The binder covers a largely hydrophobic patch on a TfoX/Sxy family protein from Pseudomonadota, where a few strands and their neighbouring loops present phenylalanine, methionine and proline side chains, with charged residues around the rim.

Target sequence: MLVSVDYLAYVIEQLASLGHVSSRRMFGGVGLYADGLFFAILDGDSLYFKTDASNRGDYEQRGSKPFCPFPDKPTMVMNYHDVPADLLDEADELCCWARKSVAVAWAASKKKSATPRRKKSTPAVPSKKVSKKVSKKRLKRS

Starting design, a 64-residue helical minibinder: SLFAEIERLMRTLPPEEGARRAREAWERERRRVEARGGDSAASRRDRQAVKWAGWLYFYLIEAQ

Here is the predicted structure of the unmutated complex.
């Protein structure tokens, strides 16, 4: 599914106070990076921020659900949560939640840096023209 | 299916080899589906399958 150009542009505009936010086409949608740290996913008309134990409660209190792109496999959830729709238009609060997700991504990158790994742990970057020029992060509980 | 192939490759091979082969399989199928194009029901199903397989790849990479 394509993330619309206008939606992507608006999300990035609302995140301006984070500093430089870059976007990259990924397998299923669009990934967002701040200072090289992958912290957010756009899929269709939805925005998801990276979560762990440190920030998940904020989402759960709003009834937000974890990202699960598999309709027939509801237990295959990822450590990203649906950003409440009312936050998108509240740039200051949106950025507050986003900064916590960047901190989650930073913590995850420190775990990977302790292992001598190549930078190839980020999600694969499609080579399509629509992706301009990119792990993981692999998030385990920290 | 591409989904099943990616799952098999990434769960049964060493992590780097599995990820490399899964990415190659995904990219090959993505290119085939993109080159065909169109709005038929079959074409829409193929694009959806490629999308789900891509999210599976991302899910399994994050699990590593």
């Amino acid at each position: 599914m394509l993330v619309s150009v206008d939606y992507l542009a608006y999300v990035i505009e609302q995140l301006a106070s984070l500093g430089h936010v870059s976007s990259r086409r990924m397998f299923g949608g669009v990934g967002l990076y701040a200072d090289g740290l992958f912290f957010a996913i756009l899929d269709g008309d939805s925005l998801y921020f990276k979560t762990d134990a440190s920030n998940r409660g904020d989402y759960e209190q709003r009834g937000s659900k974890p990202f699960c792109p598999f309709p027939d496999k509801p237990t295959m959830v990822m450590n990203y949560h649906d950003v409440p729709a009312d936050l998108l238009d509240e740039a200051d609060e949106l950025c507050c939640w986003a900064r916590k997700s960047v901190a989650v991504a930073w913590a995850a990158s420190k775990k990977k840096s302790a292992t001598p790994r190549r930078k190839k742990s980020t999600p694969a970057v499609p080579s399509k023209k629509v992706s301009k020029k990119v792990s993981k992060k692999r998030l385990k509980r920290s | 299916s591409l989904f099943a192939e990616i799952e098999r490759l990434m769960r049964t091979l060493p992590p780097e080899e599995g990820a490399r082969r899964a990415r190659e399989a995904w990219e090959r199928e993505r290119r085939r589906v993109e080159a065909r194009g169109g709005d038929s029901a079959a074409s829409r199903r193929d694009r959806q399958a490629v999308k789900w397989a891509g999210w599976l790849y991302f899910y399994l990479i994050e699990a590593q």

The binder's third helix supplies most of the starting interface, with help from Phe3 on its first helix and Trp26 on its second. Every substitution is in the binder, and each variant is built on, and compared with, the best design so far. All structures and effects here come from computer modelling, and none has been measured.

## Variant 1: W26Y/Y59R

This pair gives a predicted gain and is carried forward. Binder Tyr26 rests on target Phe27, as the tryptophan did. On the third helix, Arg59 gives up the tyrosine's contact with target Phe70, keeps Met76 and Met78, and adds a hydrogen bond to the Val77 backbone. Arginine plausibly suits this spot because its long stem can lie against methionines while its tip reaches a carbonyl. The pose also shifts, bringing binder Trp55 and Phe58 onto target Phe27.

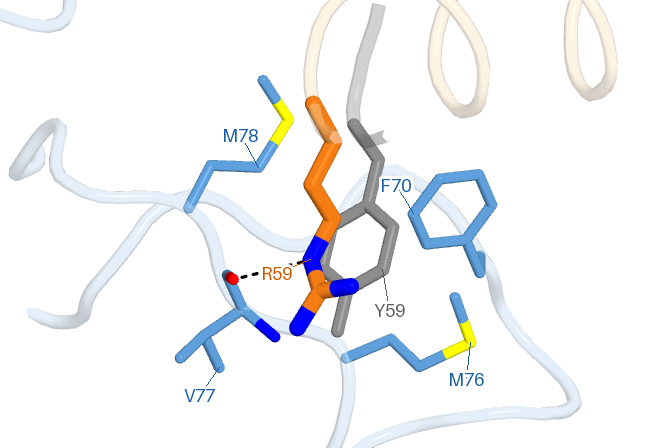
Y59R beside target Phe70, Met76, Val77 and Met78, with the old side chain in gray, the new one in orange and target residues in blue. Here and below, any dashes link polar atoms that lie close in one sampled model; the text follows the consensus of the predictions, so the two can differ.

## Variant 2: F58Y/R59I

Predicted affinity decreases sharply, and the pair is dropped. Binder Tyr58 hydrogen-bonds to target Tyr33 but leaves Met78 and Tyr80. Ile59 moves from the target's methionine loop toward Phe38, Tyr80 and Lys112, and has no polar tip to bond with Val77. The shifted binder also pulls away from target Pro71 and Lys73, so the new contacts apparently fail to repay the lost ones.

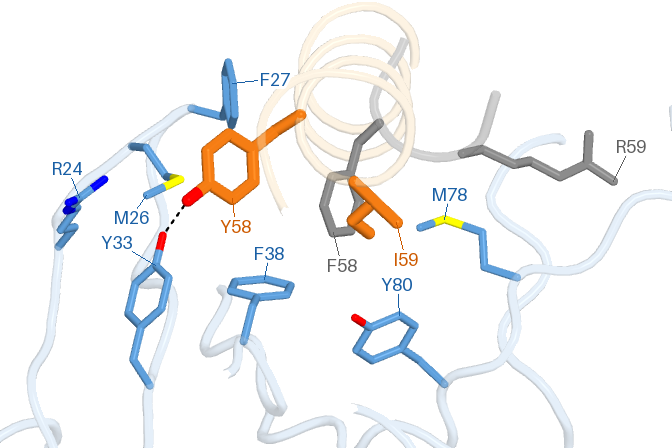
F58Y/R59I among target Met26, Phe27, Tyr33, Phe38, Met78 and Tyr80.

## Variant 3: Y26L/G54L/W55E

The modelled interface deteriorates, so the best design so far stands. Binder Leu26 still touches target Phe27, and Leu54 reaches Phe27 and Phe70, but the binder now docks differently. Trp55 had spanned target Met26, Phe27, Ile41, Phe67, Pro69 and Phe70, whereas Glu55 lies by Phe70 and Met76 and forms a salt bridge with Lys73. An acid is probably a poor filler for the greasy hollow that the indole occupied.

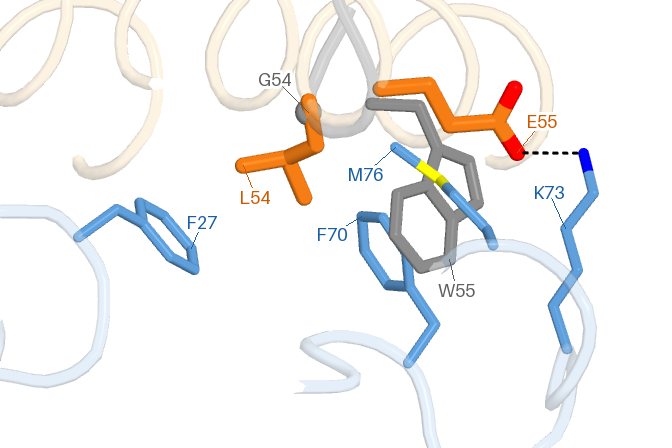
W55E and G54L near target Phe27, Phe70, Lys73 and Met76, with the old binder laid onto the new pose.

## Variant 4: W52E/F58L

These substitutions are expected to enhance affinity, and both are kept. Binder Glu52 only grazes target Pro69, Phe70 and Pro71, losing the tryptophan's packing and its hydrogen bond to the Pro69 backbone. Leu58 holds on to target Phe38 and Met78 while releasing Met26, Phe27 and Tyr80. Since both residues touch less than before, the contacts do not explain the gain.

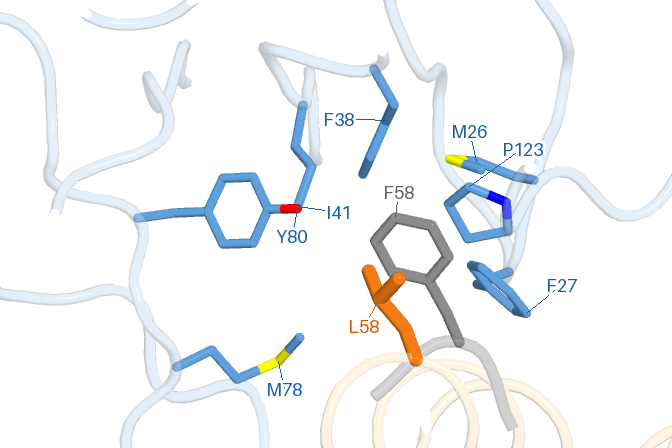
F58L with target Met26, Phe27, Phe38, Ile41, Met78 and Tyr80.

## Variant 5: E16T/E34W/E62W

The result is a large predicted loss, and nothing is retained. Binder Thr16 loses the glutamate's contact with target Arg117, while position 34 makes no lasting contact in either form. Trp62 trades a salt bridge to target Lys50 and a hydrogen bond to Tyr80 for packing against Phe38, Ile41, Met78 and Tyr80. Binder Leu58 loses Phe38 and Met78 as the pose shifts, suggesting that the indole intrudes on a site already filled.

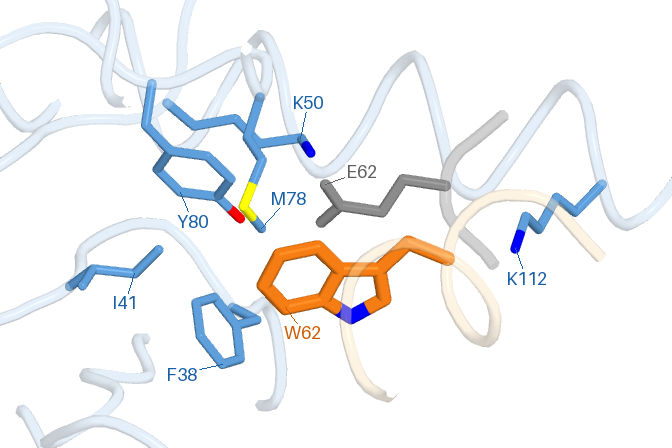
E62W near target Phe38, Ile41, Lys50, Met78 and Tyr80.

## Variant 6: F3E/E16D

This variant is expected to reduce affinity substantially and is set aside. Binder Phe3 had covered target Phe70, Lys73 and Met76, but Glu3 offers only a salt bridge to Lys73. The shorter Asp16 no longer reaches target Arg117. An exposed ion pair probably cannot replace the buried nonpolar surface, though either substitution could contribute.

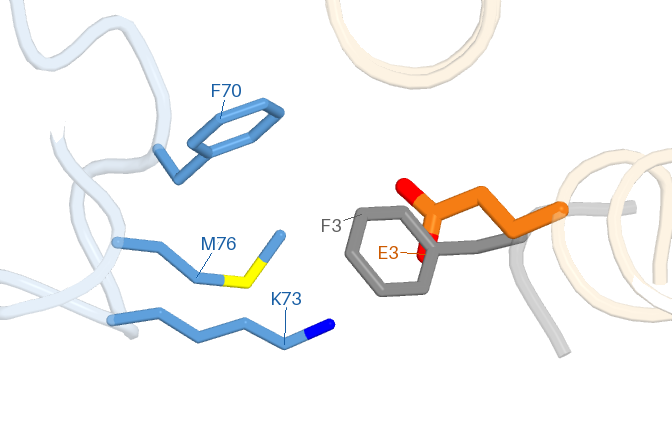
F3E beside target Phe70, Lys73 and Met76.

## Variant 7: K51R/Y57W

Predicted affinity increases, making this the best design so far. Binder Arg51 preserves the lysine's salt bridge to target Asp43 and its contact with Gly28, and also leans on Phe27. Trp57 exchanges Phe27 for Pro126 in the target's C-terminal tail, a reasonable pairing because proline rings stack well on aromatic faces. Elsewhere, binder Glu52 settles against target Phe70, and Trp55 gains Met78.

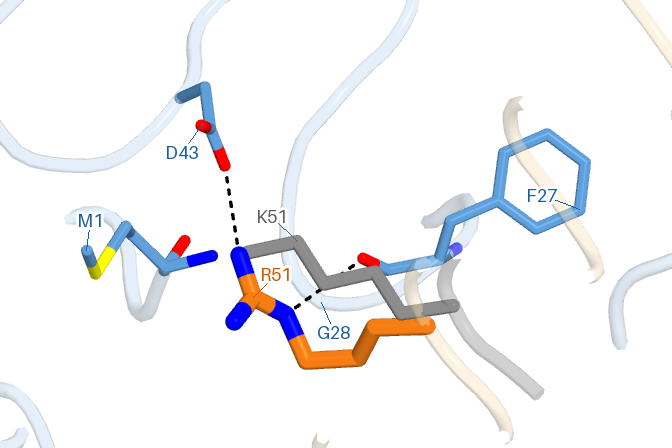
K51R with target Met1, Phe27, Gly28 and Asp43.

## Variant 8: W55A/R59V

A steep predicted loss follows, and the pair is discarded. No reliable pose emerges, so only the old contacts can guide the explanation. Alanine cannot fill the space that binder Trp55 occupied between the target's Phe27 loop and its Phe67 to Phe70 stretch. Valine lacks both the reach of Arg59 and its hydrogen bond to target Val77. Removing both long side chains likely hollows out the interface.

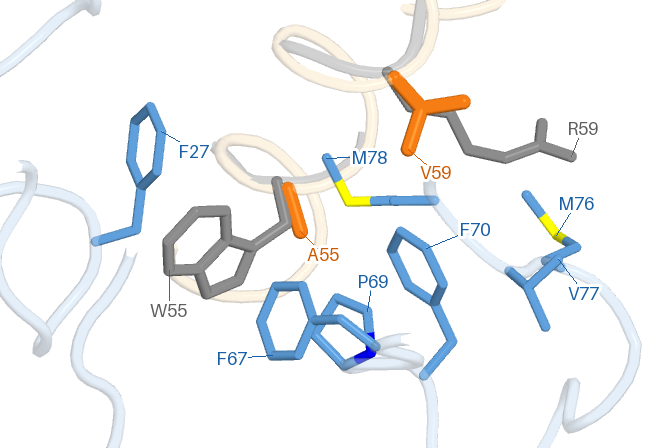
W55A/R59V laid onto the earlier design's pose, with target Phe27, Phe67, Pro69, Phe70, Met76, Val77 and Met78.

## Variant 9: R23W/D39Y/R51Y

The modelled interface improves, and all three substitutions go forward. On the binder's second helix, Arg23 touched only target Pro126, whereas Trp23 also covers Val125 and Phe27, bridging the tail and the main patch. Binder Tyr51 leaves target Phe27 and Gly28 for Pro69 and replaces the Asp43 salt bridge with a hydrogen bond, so a positive charge seems dispensable here. Binder position 39, in a loop, stays clear of the target. The pose shifts, and no single substitution can take the credit.

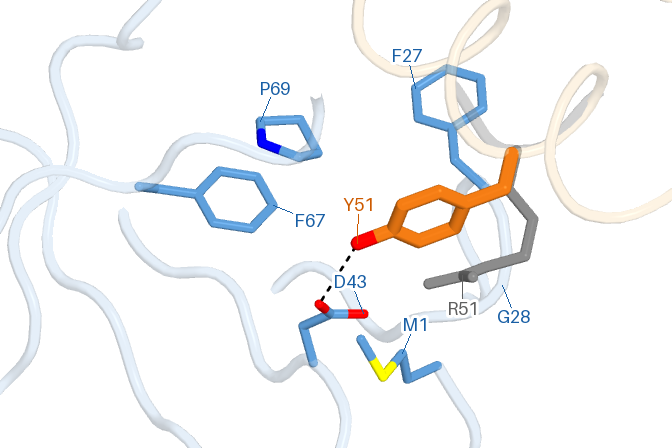
R51Y near target Phe27, Gly28, Asp43, Phe67 and Pro69.

## Variant 10: E52M/L58R

Here predicted affinity decreases, and neither substitution stays. Binder Met52 keeps target Phe70 but lets go of Pro71. Arg58 retains target Phe38 and Met78 without the leucine's contacts to Phe27 and Pro123, and its charge may be awkward among such nonpolar neighbours. As the pose shifts, binder Tyr51 separates from target Asp43, and Trp23 from Pro126.

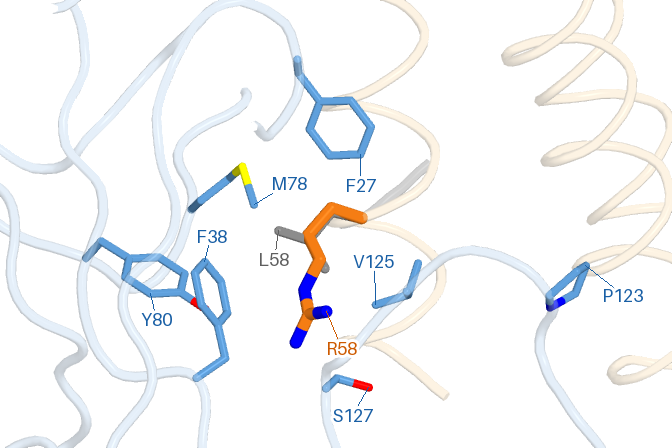
L58R among target Phe27, Phe38, Met78, Tyr80, Pro123 and Val125.

## Variant 11: E52Y/R59Q/E62D

These changes bring a large predicted loss and are rejected. The model cannot place the binder with confidence. Gln59 and Asp62 are shorter than the residues they replace, which may put the bonds to target Val77, Lys50 and Tyr80 out of reach. Tyr52 adds bulk where the glutamate met target Phe70 and Pro71, although an earlier design docked with tryptophan there.

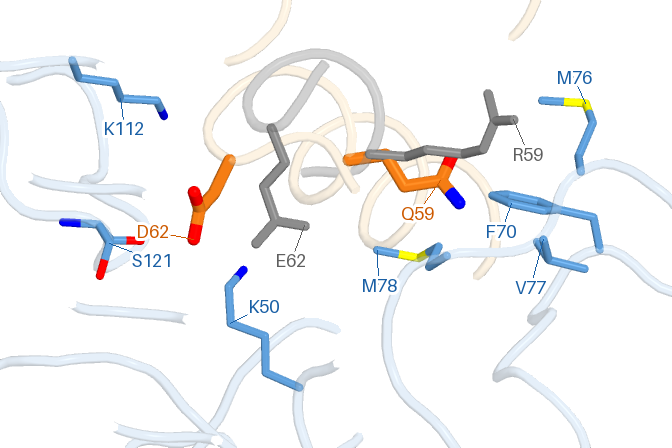
E62D and R59Q laid onto the earlier design's pose, with target Lys50, Phe70, Met76, Val77 and Met78.

## Variant 12: Q48L/G54W

The modelled interface deteriorates badly, leaving the best design so far unchanged. Binder Gln48 only brushed target Pro69 and Pro71, and Leu48 finds no stable partner. Gly54 sat close to target Phe27, while Trp54 reaches Met26 in a shifted pose that takes binder Trp23 off Phe27, Val125 and Pro126. Together with the earlier leucine variant, this hints that bulk at position 54 disturbs the docking.

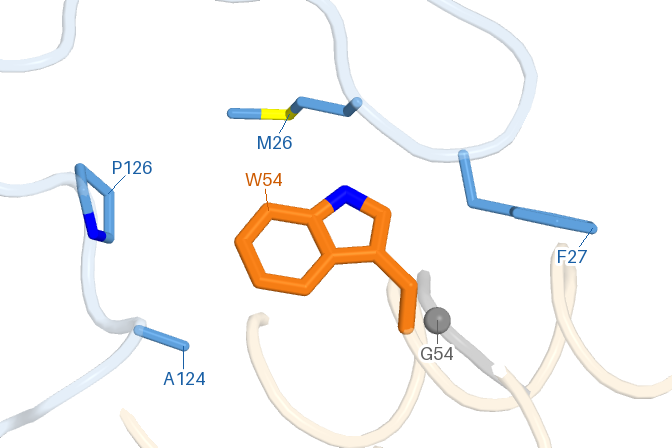
G54W with target Met26, Phe27, Ala124 and Pro126.

## Variant 13: F3Q/R59M

This pair is expected to reduce affinity and is not adopted. Binder Gln3 barely reaches target Lys73 and abandons Phe70 and Met76. Met59 still lies against target Met76 and Met78, but loses Phe70 and cannot donate the hydrogen bond to Val77. Binder Trp55 also slips off target Phe70, so reduced cover of that ring is a plausible common cause.

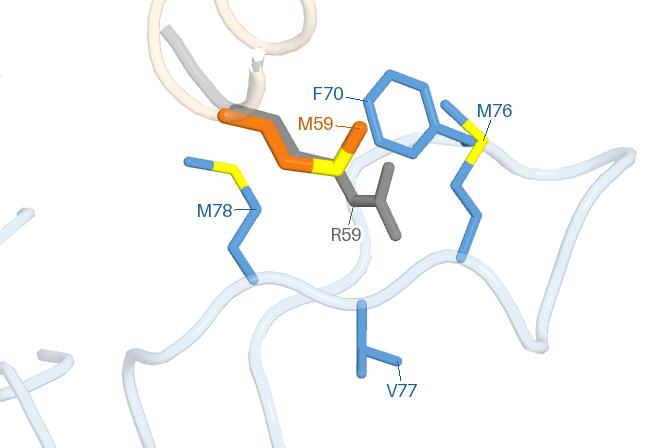
R59M beside target Phe70, Met76, Val77 and Met78.

## Variant 14: F3Y/L56F

Predicted affinity falls steeply, and the pair is dropped. Binder Tyr3 keeps only target Phe70, while Phe56 adds Met76 to the leucine's Phe70 contact. The enlarged side chains may crowd each other over the same loop. In the shifted pose, binder Trp55 loses its hydrogen bond to the target's Phe27 backbone, Arg59 leaves Phe70, and Trp23 leaves Pro126.

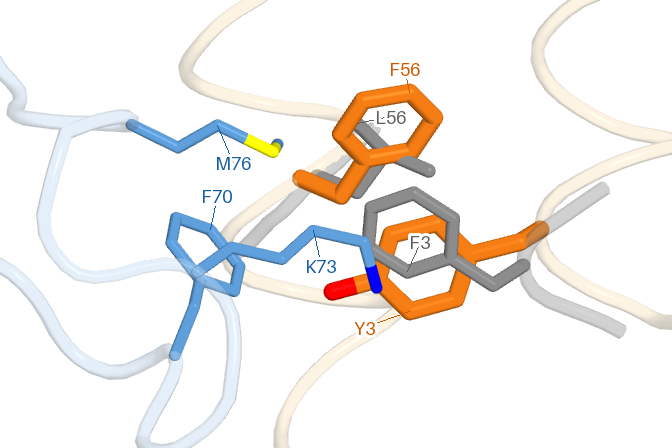
F3Y/L56F against target Phe70, Lys73 and Met76.

## Variant 15: W23R/R59Y

Restoring these starting residues causes a large predicted loss, so the reversions are discarded. Binder Arg23 touches target Phe27 but neither Val125 nor Pro126, and Trp57 also leaves Pro126 as the pose shifts. Tyr59 keeps target Met76 and Met78 without Phe70 or the Val77 bond. This supports the combination of Trp23 and Arg59, without separating their contributions.

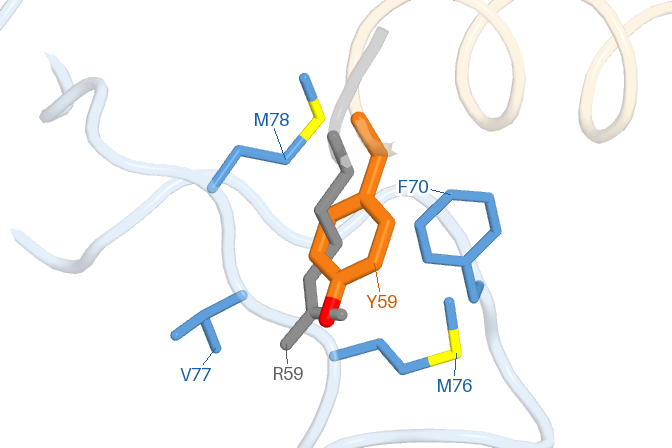
R59Y with target Phe70, Met76, Val77 and Met78.

## Variant 16: Q48Y/W55V/L56V

This set is expected to reduce affinity greatly and is not kept. No dependable pose is found. Valine cannot reproduce binder Trp55's broad packing or its hydrogen bond to target Phe27, and Val56 offers less reach toward Phe70. Adjacent beta-branched residues may also weaken the helix. Tyr48 replaces a marginal contact, and its effect is unknown.

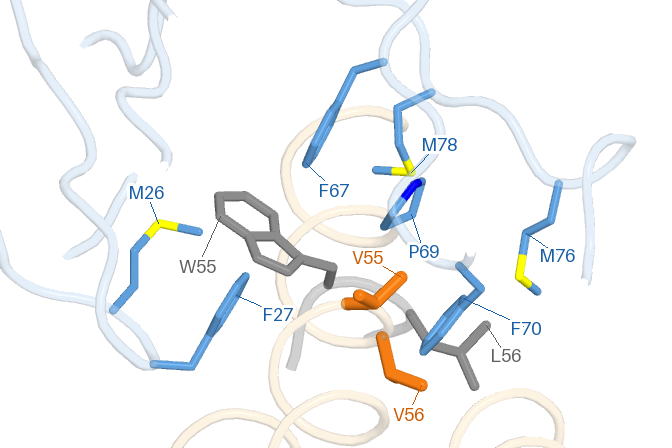
W55V/L56V laid onto the earlier design's pose, with target Met26, Phe27, Phe67, Pro69, Phe70, Met76 and Met78.

## The final design

The best design overall is variant 9, which has a confidently modelled interface and a large predicted gain over the start. It carries R23W/W26Y/D39Y/K51Y/W52E/Y57W/F58L/Y59R.

Final sequence: SLFAEIERLMRTLPPEEGARRAWEAYERERRRVEARGGYSAASRRDRQAVYEAGWLWLRLIEAQ

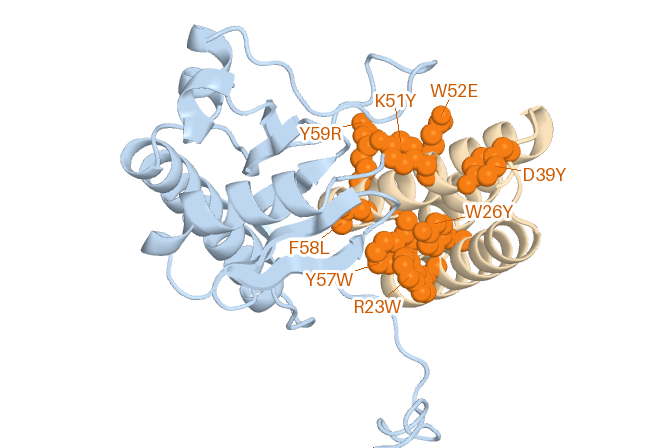
The whole final complex, with the target in pale blue, the binder in pale orange and side chains that differ from the start as orange spheres.

## What this target wants

Because the substitutions come in groups, preferences at single positions are inferences. The predictions favor a tryptophan at binder position 55, filling the hydrophobic centre and hydrogen-bonding to the target's Phe27 backbone. Beside it, they favor a compact nonpolar Leu58 against target Phe38 and Met78, and Phe3 and Leu56 over target Phe70. Aromatics on the binder extend the interface, with Tyr26 on target Phe27, Trp57 on Pro126, and Trp23 joining the two.

At the rim, the predictions favor polar side chains with enough reach: binder Arg59 for the target's Val77 backbone, Glu62 for Lys50 and Tyr80, and a hydrogen-bond donor such as Tyr51 for Asp43. They argue against shrinking binder position 55, putting charges at 3, 55 or 58, adding bulk at 54 or 56, and giving up the polar bonds at 59 and 62 for extra hydrophobic contact.